Researcher: The site on ribonuclease VapC from Deinococcus mixes acidic, aromatic and small nonpolar side chains, mostly on helices and loops. A nanobody has to cover the greasy parts without burying polar groups that lack partners.

The target sequence is: MSFSAVPLQYLLDTNICIFIIKNKPQTVRARFETLRPGEVGISAVTEAELLHGAYKSERVEHNLAAYYDFSAQMAVIAFDPQVTDAYGRIRAELERAGKPIGPLDFQIAATAVACGLTLVTNNVSEFERVPGLSVEDWTRANPS

The starting nanobody is: EVQLVESGGGLVQAGGSLRLSCVASGITGILQVVAWYRQPPGNERDWVATIPGDRAYYADSVKGRFTVSRDNAKNTLYLQMNSLEPEDTATYYCWDRQRLIWGQGTLVTVSS

Structure prediction before any mutation:
Amino acid sequence: MSFSAVPLQYLLDTNICIFIIKNKPQTVRARFETLRPGEVGISAVTEAELLHGAYKSERVEHNLAAYYDFSAQMAVIAFDPQVTDAYGRIRAELERAGKPIGPLDFQIAATAVACGLTLVTNNVSEFERVPGLSVEDWTRANPS
Amino acid sequence: EVQLVESGGGLVQAGGSLRLSCVASGITGILQVVAWYRQPPGNERDWVATIPGDRAYYADSVKGRFTVSRDNAKNTLYLQMNSLEPEDTATYYCWDRQRLIWGQGTLVTVSS
């Protein structure tokens, strides 16, 4: 079996990944499971946060296994020049507007904007400040 | 175009050993294929082992029996499988996380 190229559409933030891994709330994992391999990715920042959580835990190898099982079908998007350029623009713009977001959240948002992805997060109020970013919250009913 | 080719699978008796290879072609720079997965017949694909830097990590079911390594000069990832059990029967895949590609897999059958 091989996975064909499927357009990447969604970027998950760290909290959404944790909800999927723990299956709490169950609706988040259920939504994730409707998607095809390759439709969903995470930023390298989110991977770093999840790995940090695993390495600092009481059960390092167990939690690493949980992460790698979770991420088996997902892109991990590098913080490369197109993303770092978007980061600089977004951060400067939000800081001038007096509406900064968390430092790691700037990096996640920049990844989604640079790659044209919809960010999946339960922290909609923070990420709505980012110009050009589409946001969905899988912990709630579909907003339409 | 990047391609991943697994090899080294086959039929082996319980207690035996096999060495799998995953060769990546068409890449530039450092090999990003650092994990082995397997799909038992009729089941979902499971993580087996990874070596993201110079330290390897293993699923509990293979710890102590399997060893992953890589040779960046040859763009090759290896999986040494020892003390094989019938439950290790699966198609084994390597995965390039950066490019979202899997190889075609190599079948390992462990007979009792």

Modeller: Every structure here, and every gain, loss or lack of change, is a computational estimate rather than a measurement. Numbering runs sequentially along each chain, with no antibody scheme. The starting nanobody is the initial parent sequence, and its placement on the target is uncertain.

Researcher: What happens with P52N and Y57F in CDR2, plus W95M in CDR3?

Modeller: The variant ranks lower. It loses a rigid proline, a hydroxyl and an indole ring, but neither it nor the parent docks reliably, so contacts cannot explain why.

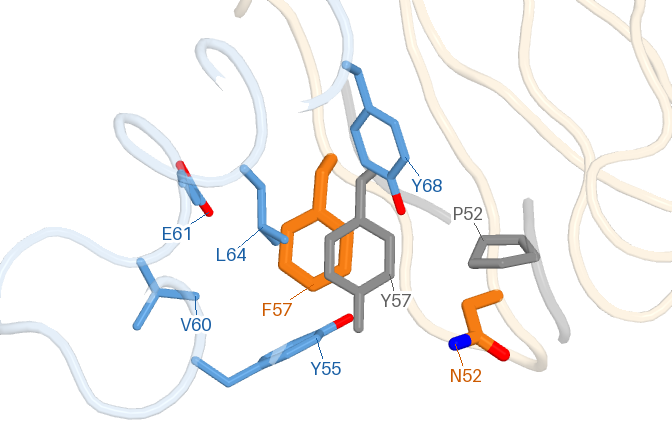
Edits Y57F and P52N near target Tyr55, Glu61, Leu64 and Tyr68, with old side chains gray, new ones orange and target residues blue. In every panel, a dashed line is a polar contact in that particular model; a bond that most other predictions lack is treated as absent in the text.

Researcher: And P52T with L100F in CDR3?

Modeller: Predicted affinity is lower. Threonine allows the backbone more freedom than proline, and phenylalanine adds bulk, but the placement is still too uncertain to assign contacts.

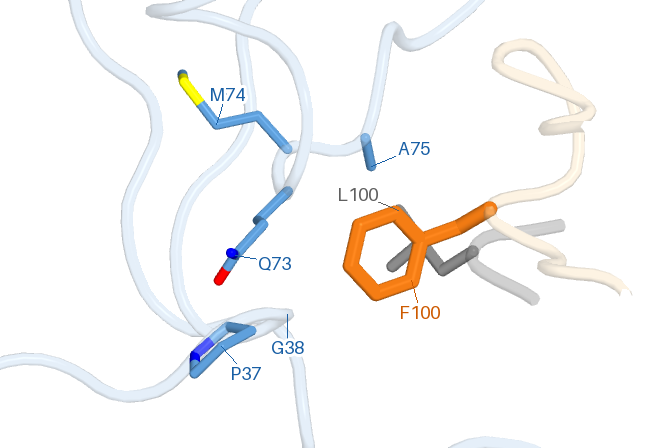
Edit L100F near target Pro37, Gly38 and Met74.

Researcher: How about W95M with R97T, both in CDR3?

Modeller: The pair is predicted to impair binding. It shrinks two large side chains and removes a positive charge, with no dependable pose before or after.

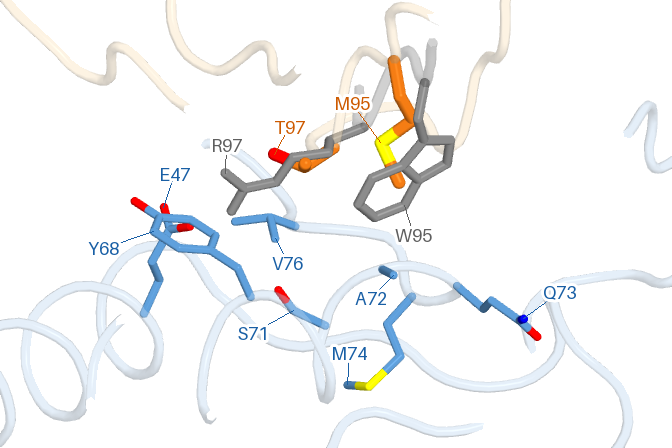
Edits R97T and W95M near target Glu47, Ala72, Gln73 and Val76.

Researcher: What about P52I and W95Y?

Modeller: That variant is inferior by the score. Both positions keep some nonpolar surface, and 95 stays aromatic, yet the docking remains unresolved.

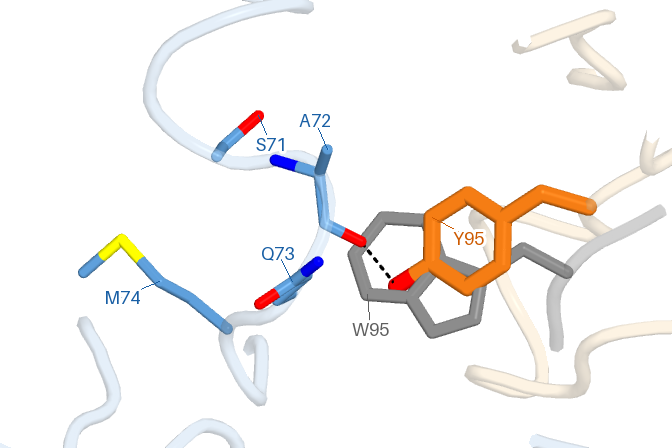
Edit W95Y near target Ser71, Ala72, Gln73 and Met74.

Researcher: Suppose the edits are R97K and L100I.

Modeller: It ranks lower, although lysine keeps the charge and isoleucine keeps the size. Again, there are no trustworthy contacts to compare.

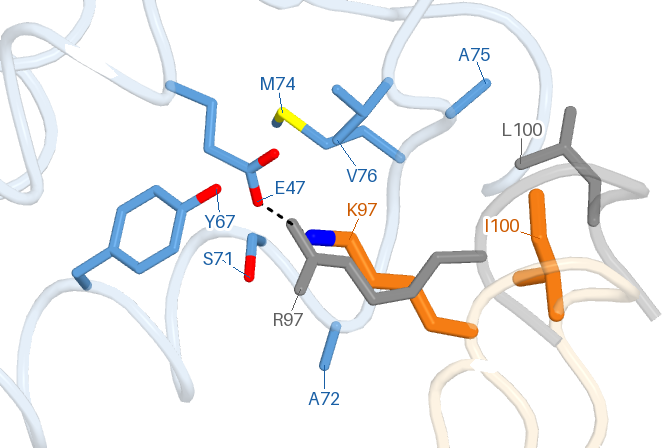
Edits R97K and L100I near target Glu47, Ser71, Ala75 and Val76.

Researcher: What do T50E in CDR2, R97L and L100P do?

Modeller: Together they are predicted to be harmful. They make the binder more negative and constrain CDR3, but its position stays uncertain. The starting sequence remains the parent.

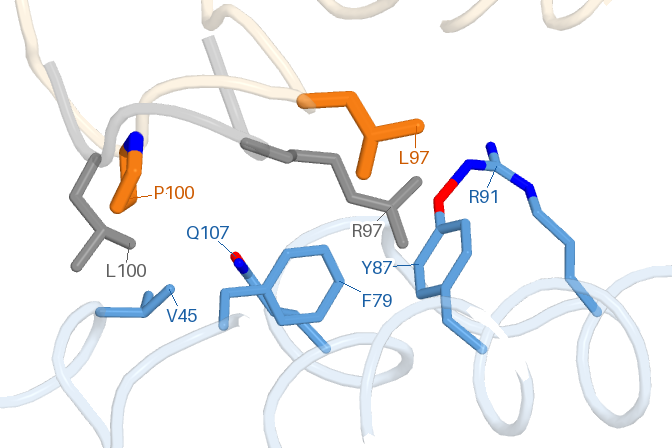
Edits R97L and L100P near target Phe79, Tyr87 and Arg91, with the parent overlaid on the variant's pose.

Researcher: And G29S with I30P in CDR1?

Modeller: This variant ranks higher and becomes the parent sequence. A pose now emerges, although neither Ser29 nor Pro30 holds a lasting contact with the target. Losing a glycine and gaining a proline both restrict the backbone, so a stiffer loop may help indirectly. Their separate contributions are unknown.

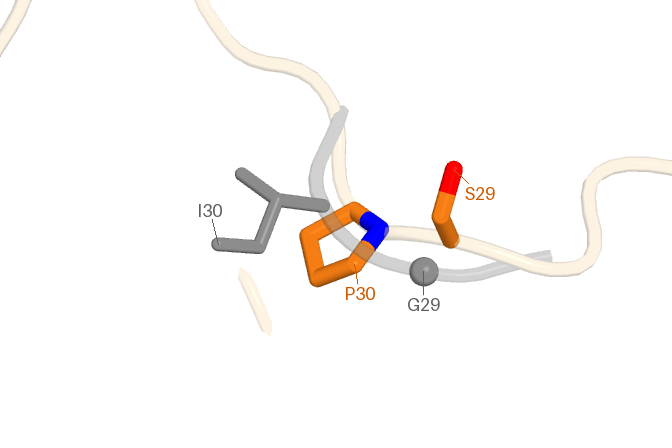
Edits G29S and I30P, with the parent overlaid on the variant's pose and no target residue close enough to draw.

Researcher: From that parent, what about Y57W and R97A?

Modeller: Predicted affinity is much lower. In the parent, binder Tyr57 lies against target Leu64, Ala65 and Tyr68, while binder Arg97 forms a salt bridge with target Glu47 and rests on Val76. The variant has no reliable pose. Alanine cannot supply that charge or reach, and tryptophan may crowd the helix, so either could be responsible.

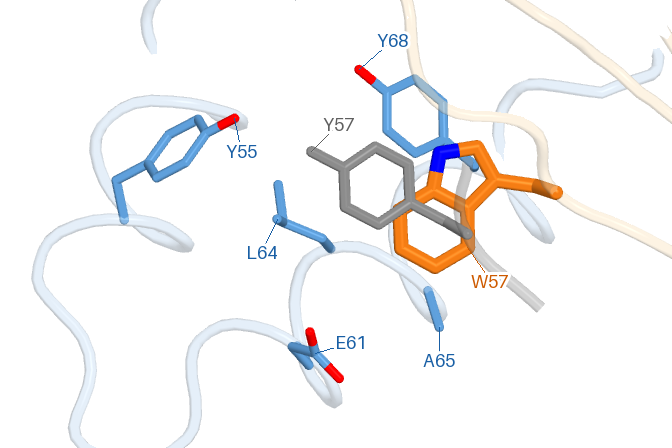
Edit Y57W near target Leu64, Ala65 and Tyr68.

Researcher: What about Y58W in CDR2 with L100Y?

Modeller: They are predicted to impair binding. Binder Tyr58 only grazes target Ala65, and binder Leu100 only grazes target Ala75. With both enlarged, the placement becomes uncertain. These edges may have little room, though such light contacts explain little.

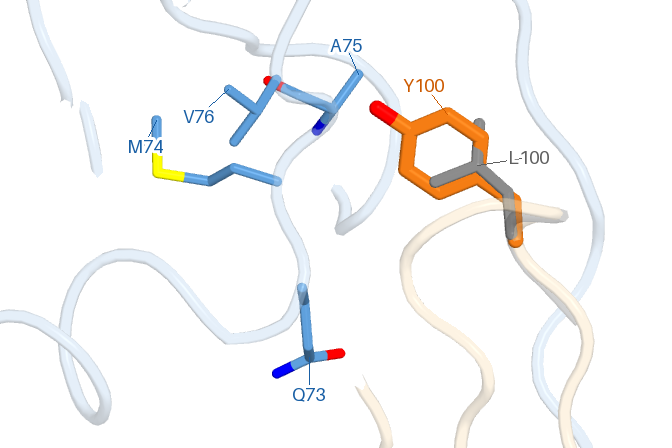
Edit L100Y near target Met74, Ala75 and Val76, with the variant overlaid on the parent's pose.

Researcher: How do T50I and R97W fare?

Modeller: The variant ranks far lower. Binder Thr50 sits against target Tyr68, and isoleucine removes its hydroxyl. Tryptophan at 97 cannot reproduce arginine's salt bridge to target Glu47. The pose is no longer dependable, suggesting that extra hydrophobic bulk is a poor substitute at one or both positions.

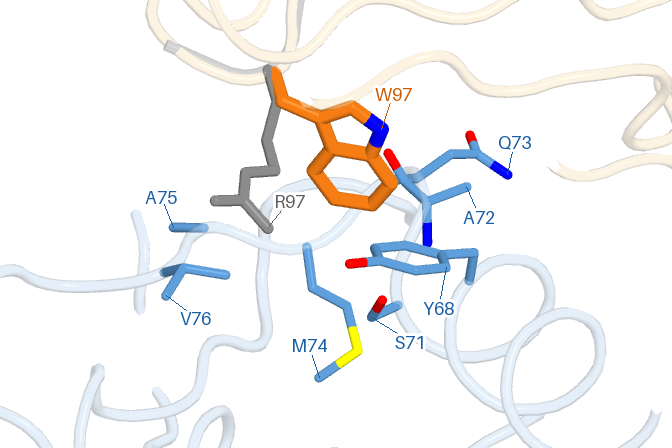
Edit R97W near target Ser71, Ala72 and Val76, with the variant overlaid on the parent's pose.

Researcher: And S29G with P52V?

Modeller: That pair is predicted to be very harmful. Binder Ser29 has no persistent target partner, whereas binder Pro52 nestles against target Tyr68, and the variant does not dock convincingly. Proline rings pair well with aromatic faces, which valine may imitate poorly. Restoring glycine could also loosen CDR1.

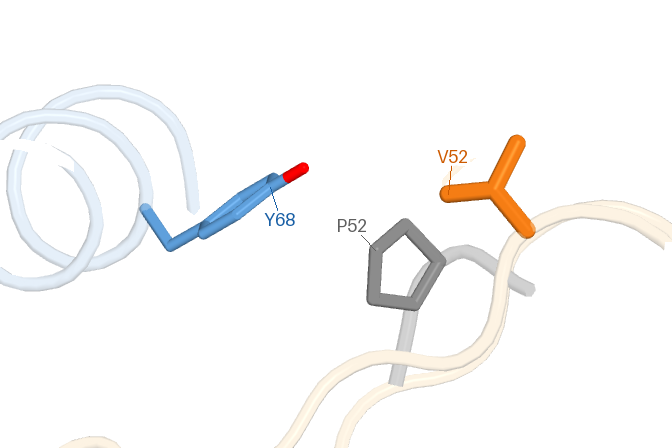
Edit P52V beside target Tyr68.

Researcher: What follows from Y57D and R97K?

Modeller: The result is greatly inferior by the score, and the pose is in doubt. Aspartate puts a charge where the binder's ring covered target Leu64, Ala65 and Tyr68, which is probably costly. Lysine could in principle still pair with target Glu47, but it lacks arginine's flat group of several hydrogen-bond donors.

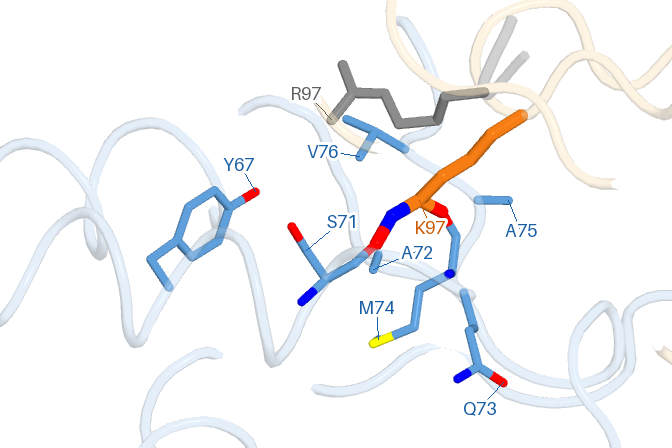
Edit R97K near target Ser71, Met74 and Val76.

Researcher: What about A56G and Y58F in CDR2, with Q98E in CDR3?

Modeller: They are predicted to improve binding greatly, and all three enter the parent sequence. Binder positions 56 and 98 have no stable contact before or after, and Phe58 brushes target Ala65 as tyrosine did. The gains are hydrogen bonds elsewhere: binder framework Tyr37 to target Gln73, binder Thr50 to the backbone of target Tyr68, and binder Arg97 to target Ser71. The edits may let the loops seat better, but none can be credited alone.

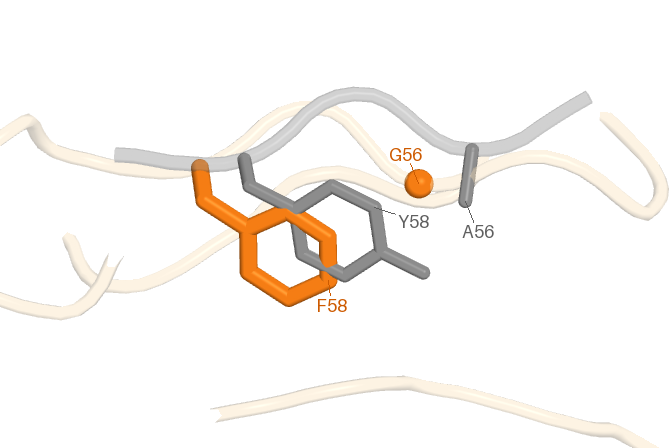
Edits Y58F and A56G, with no target residue close enough to draw.

Researcher: And Q32K in CDR1 with L100V?

Modeller: Predicted affinity is higher, so both are carried forward. Binder position 32 has no consistent partner either way. Binder Leu100 lay against target Ala75 in this parent, while Val100 lightly touches target Pro37 and Gly38. Binder Arg97 moves its hydrogen bond from the side chain of target Ser71 to its backbone and gains packing against Met74. The smaller valine may let CDR3 settle, though Lys32 could also contribute.

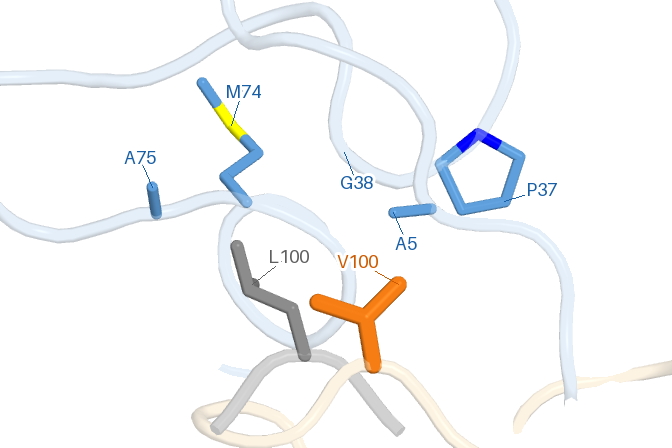
Edit L100V near target Pro37, Gly38, Met74 and Ala75.

Researcher: What do R97M and R99W do in CDR3?

Modeller: The variant ranks much lower and lacks a credible pose. Besides its bond to the target Ser71 backbone, binder Arg97 lies along target Ala72, Met74 and Val76. Methionine might mimic that packing, but its side chain cannot donate the hydrogen bond. Binder Arg99 has no steady partner, yet its edit may matter too, since the pair removes two positive charges.

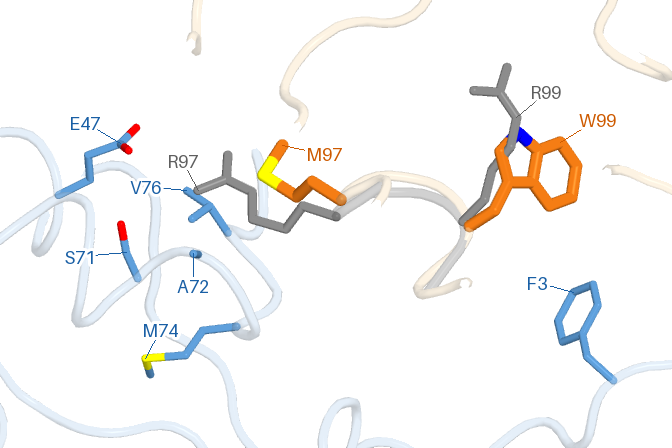
Edits R97M and R99W near target Glu47, Ser71, Met74 and Val76, with the variant overlaid on the parent's pose.

Researcher: How about T50M, Y57W and W95H?

Modeller: They are predicted to impair binding severely. Binder Thr50 contacts target Tyr68 and hydrogen-bonds to its backbone, and binder Tyr57 covers target Leu64 and Tyr68. Binder Trp95 presses against target Pro37 and Gln73 and bonds to the Ala72 backbone. Methionine lacks the hydroxyl, tryptophan is bulkier than tyrosine, and histidine offers less surface than tryptophan. Any of these could explain why the docking becomes unreliable.

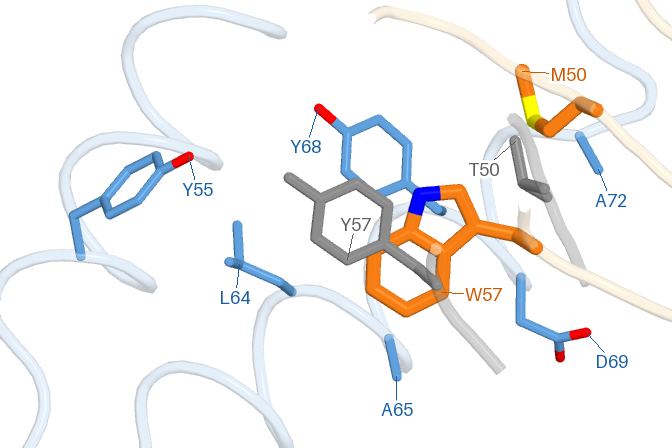
Edits Y57W and T50M near target Leu64, Ala65, Tyr68 and Ala72.

Researcher: Which design is best overall?

Modeller: The one carrying G29S, I30P, Q32K, A56G, Y58F, Q98E and L100V. It ranks far higher than the start, and its predicted interface is confident.

Its sequence is: EVQLVESGGGLVQAGGSLRLSCVASGITSPLKVVAWYRQPPGNERDWVATIPGDRGYFADSVKGRFTVSRDNAKNTLYLQMNSLEPEDTATYYCWDRERVIWGQGTLVTVSS

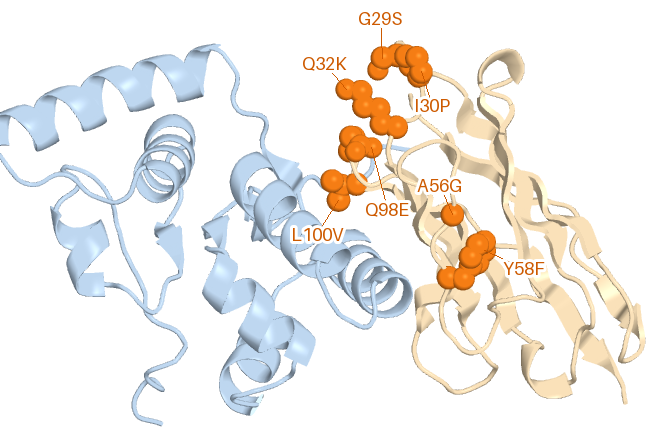
The whole final complex, with the target pale blue, the binder pale orange and side chains that differ from the start as orange spheres.

Researcher: So what does this target want from a binder?

Modeller: The predictions favor aromatic and compact side chains around the helix bearing target Tyr68. That residue is met by binder Thr50, Pro52, Tyr57 and framework Trp47, which also covers target Ala65 and Asp69. Nearby, binder Arg55 forms a salt bridge with target Glu61.

Further along, binder Tyr37, Trp95 and Trp102 gather around target Gln73, and binder Ile101 meets target Phe3. The target backbone offers hydrogen bonds to side chains that can also pack: the small hydroxyl of binder Thr50, the broad indole of Trp95 and the long, polar-tipped Arg97.

The predictions favor keeping that core and tuning its surroundings, with serine and proline at binder positions 29 and 30, lysine at 32, glycine at 56, phenylalanine at 58, glutamate at 98 and valine at 100. They disfavor replacing binder Thr50, Pro52, Tyr57, Trp95 or Arg97, or placing an aromatic ring at 100. Every variant that does so ranks lower, but each carries several edits, so the lesson for any single position remains an inference.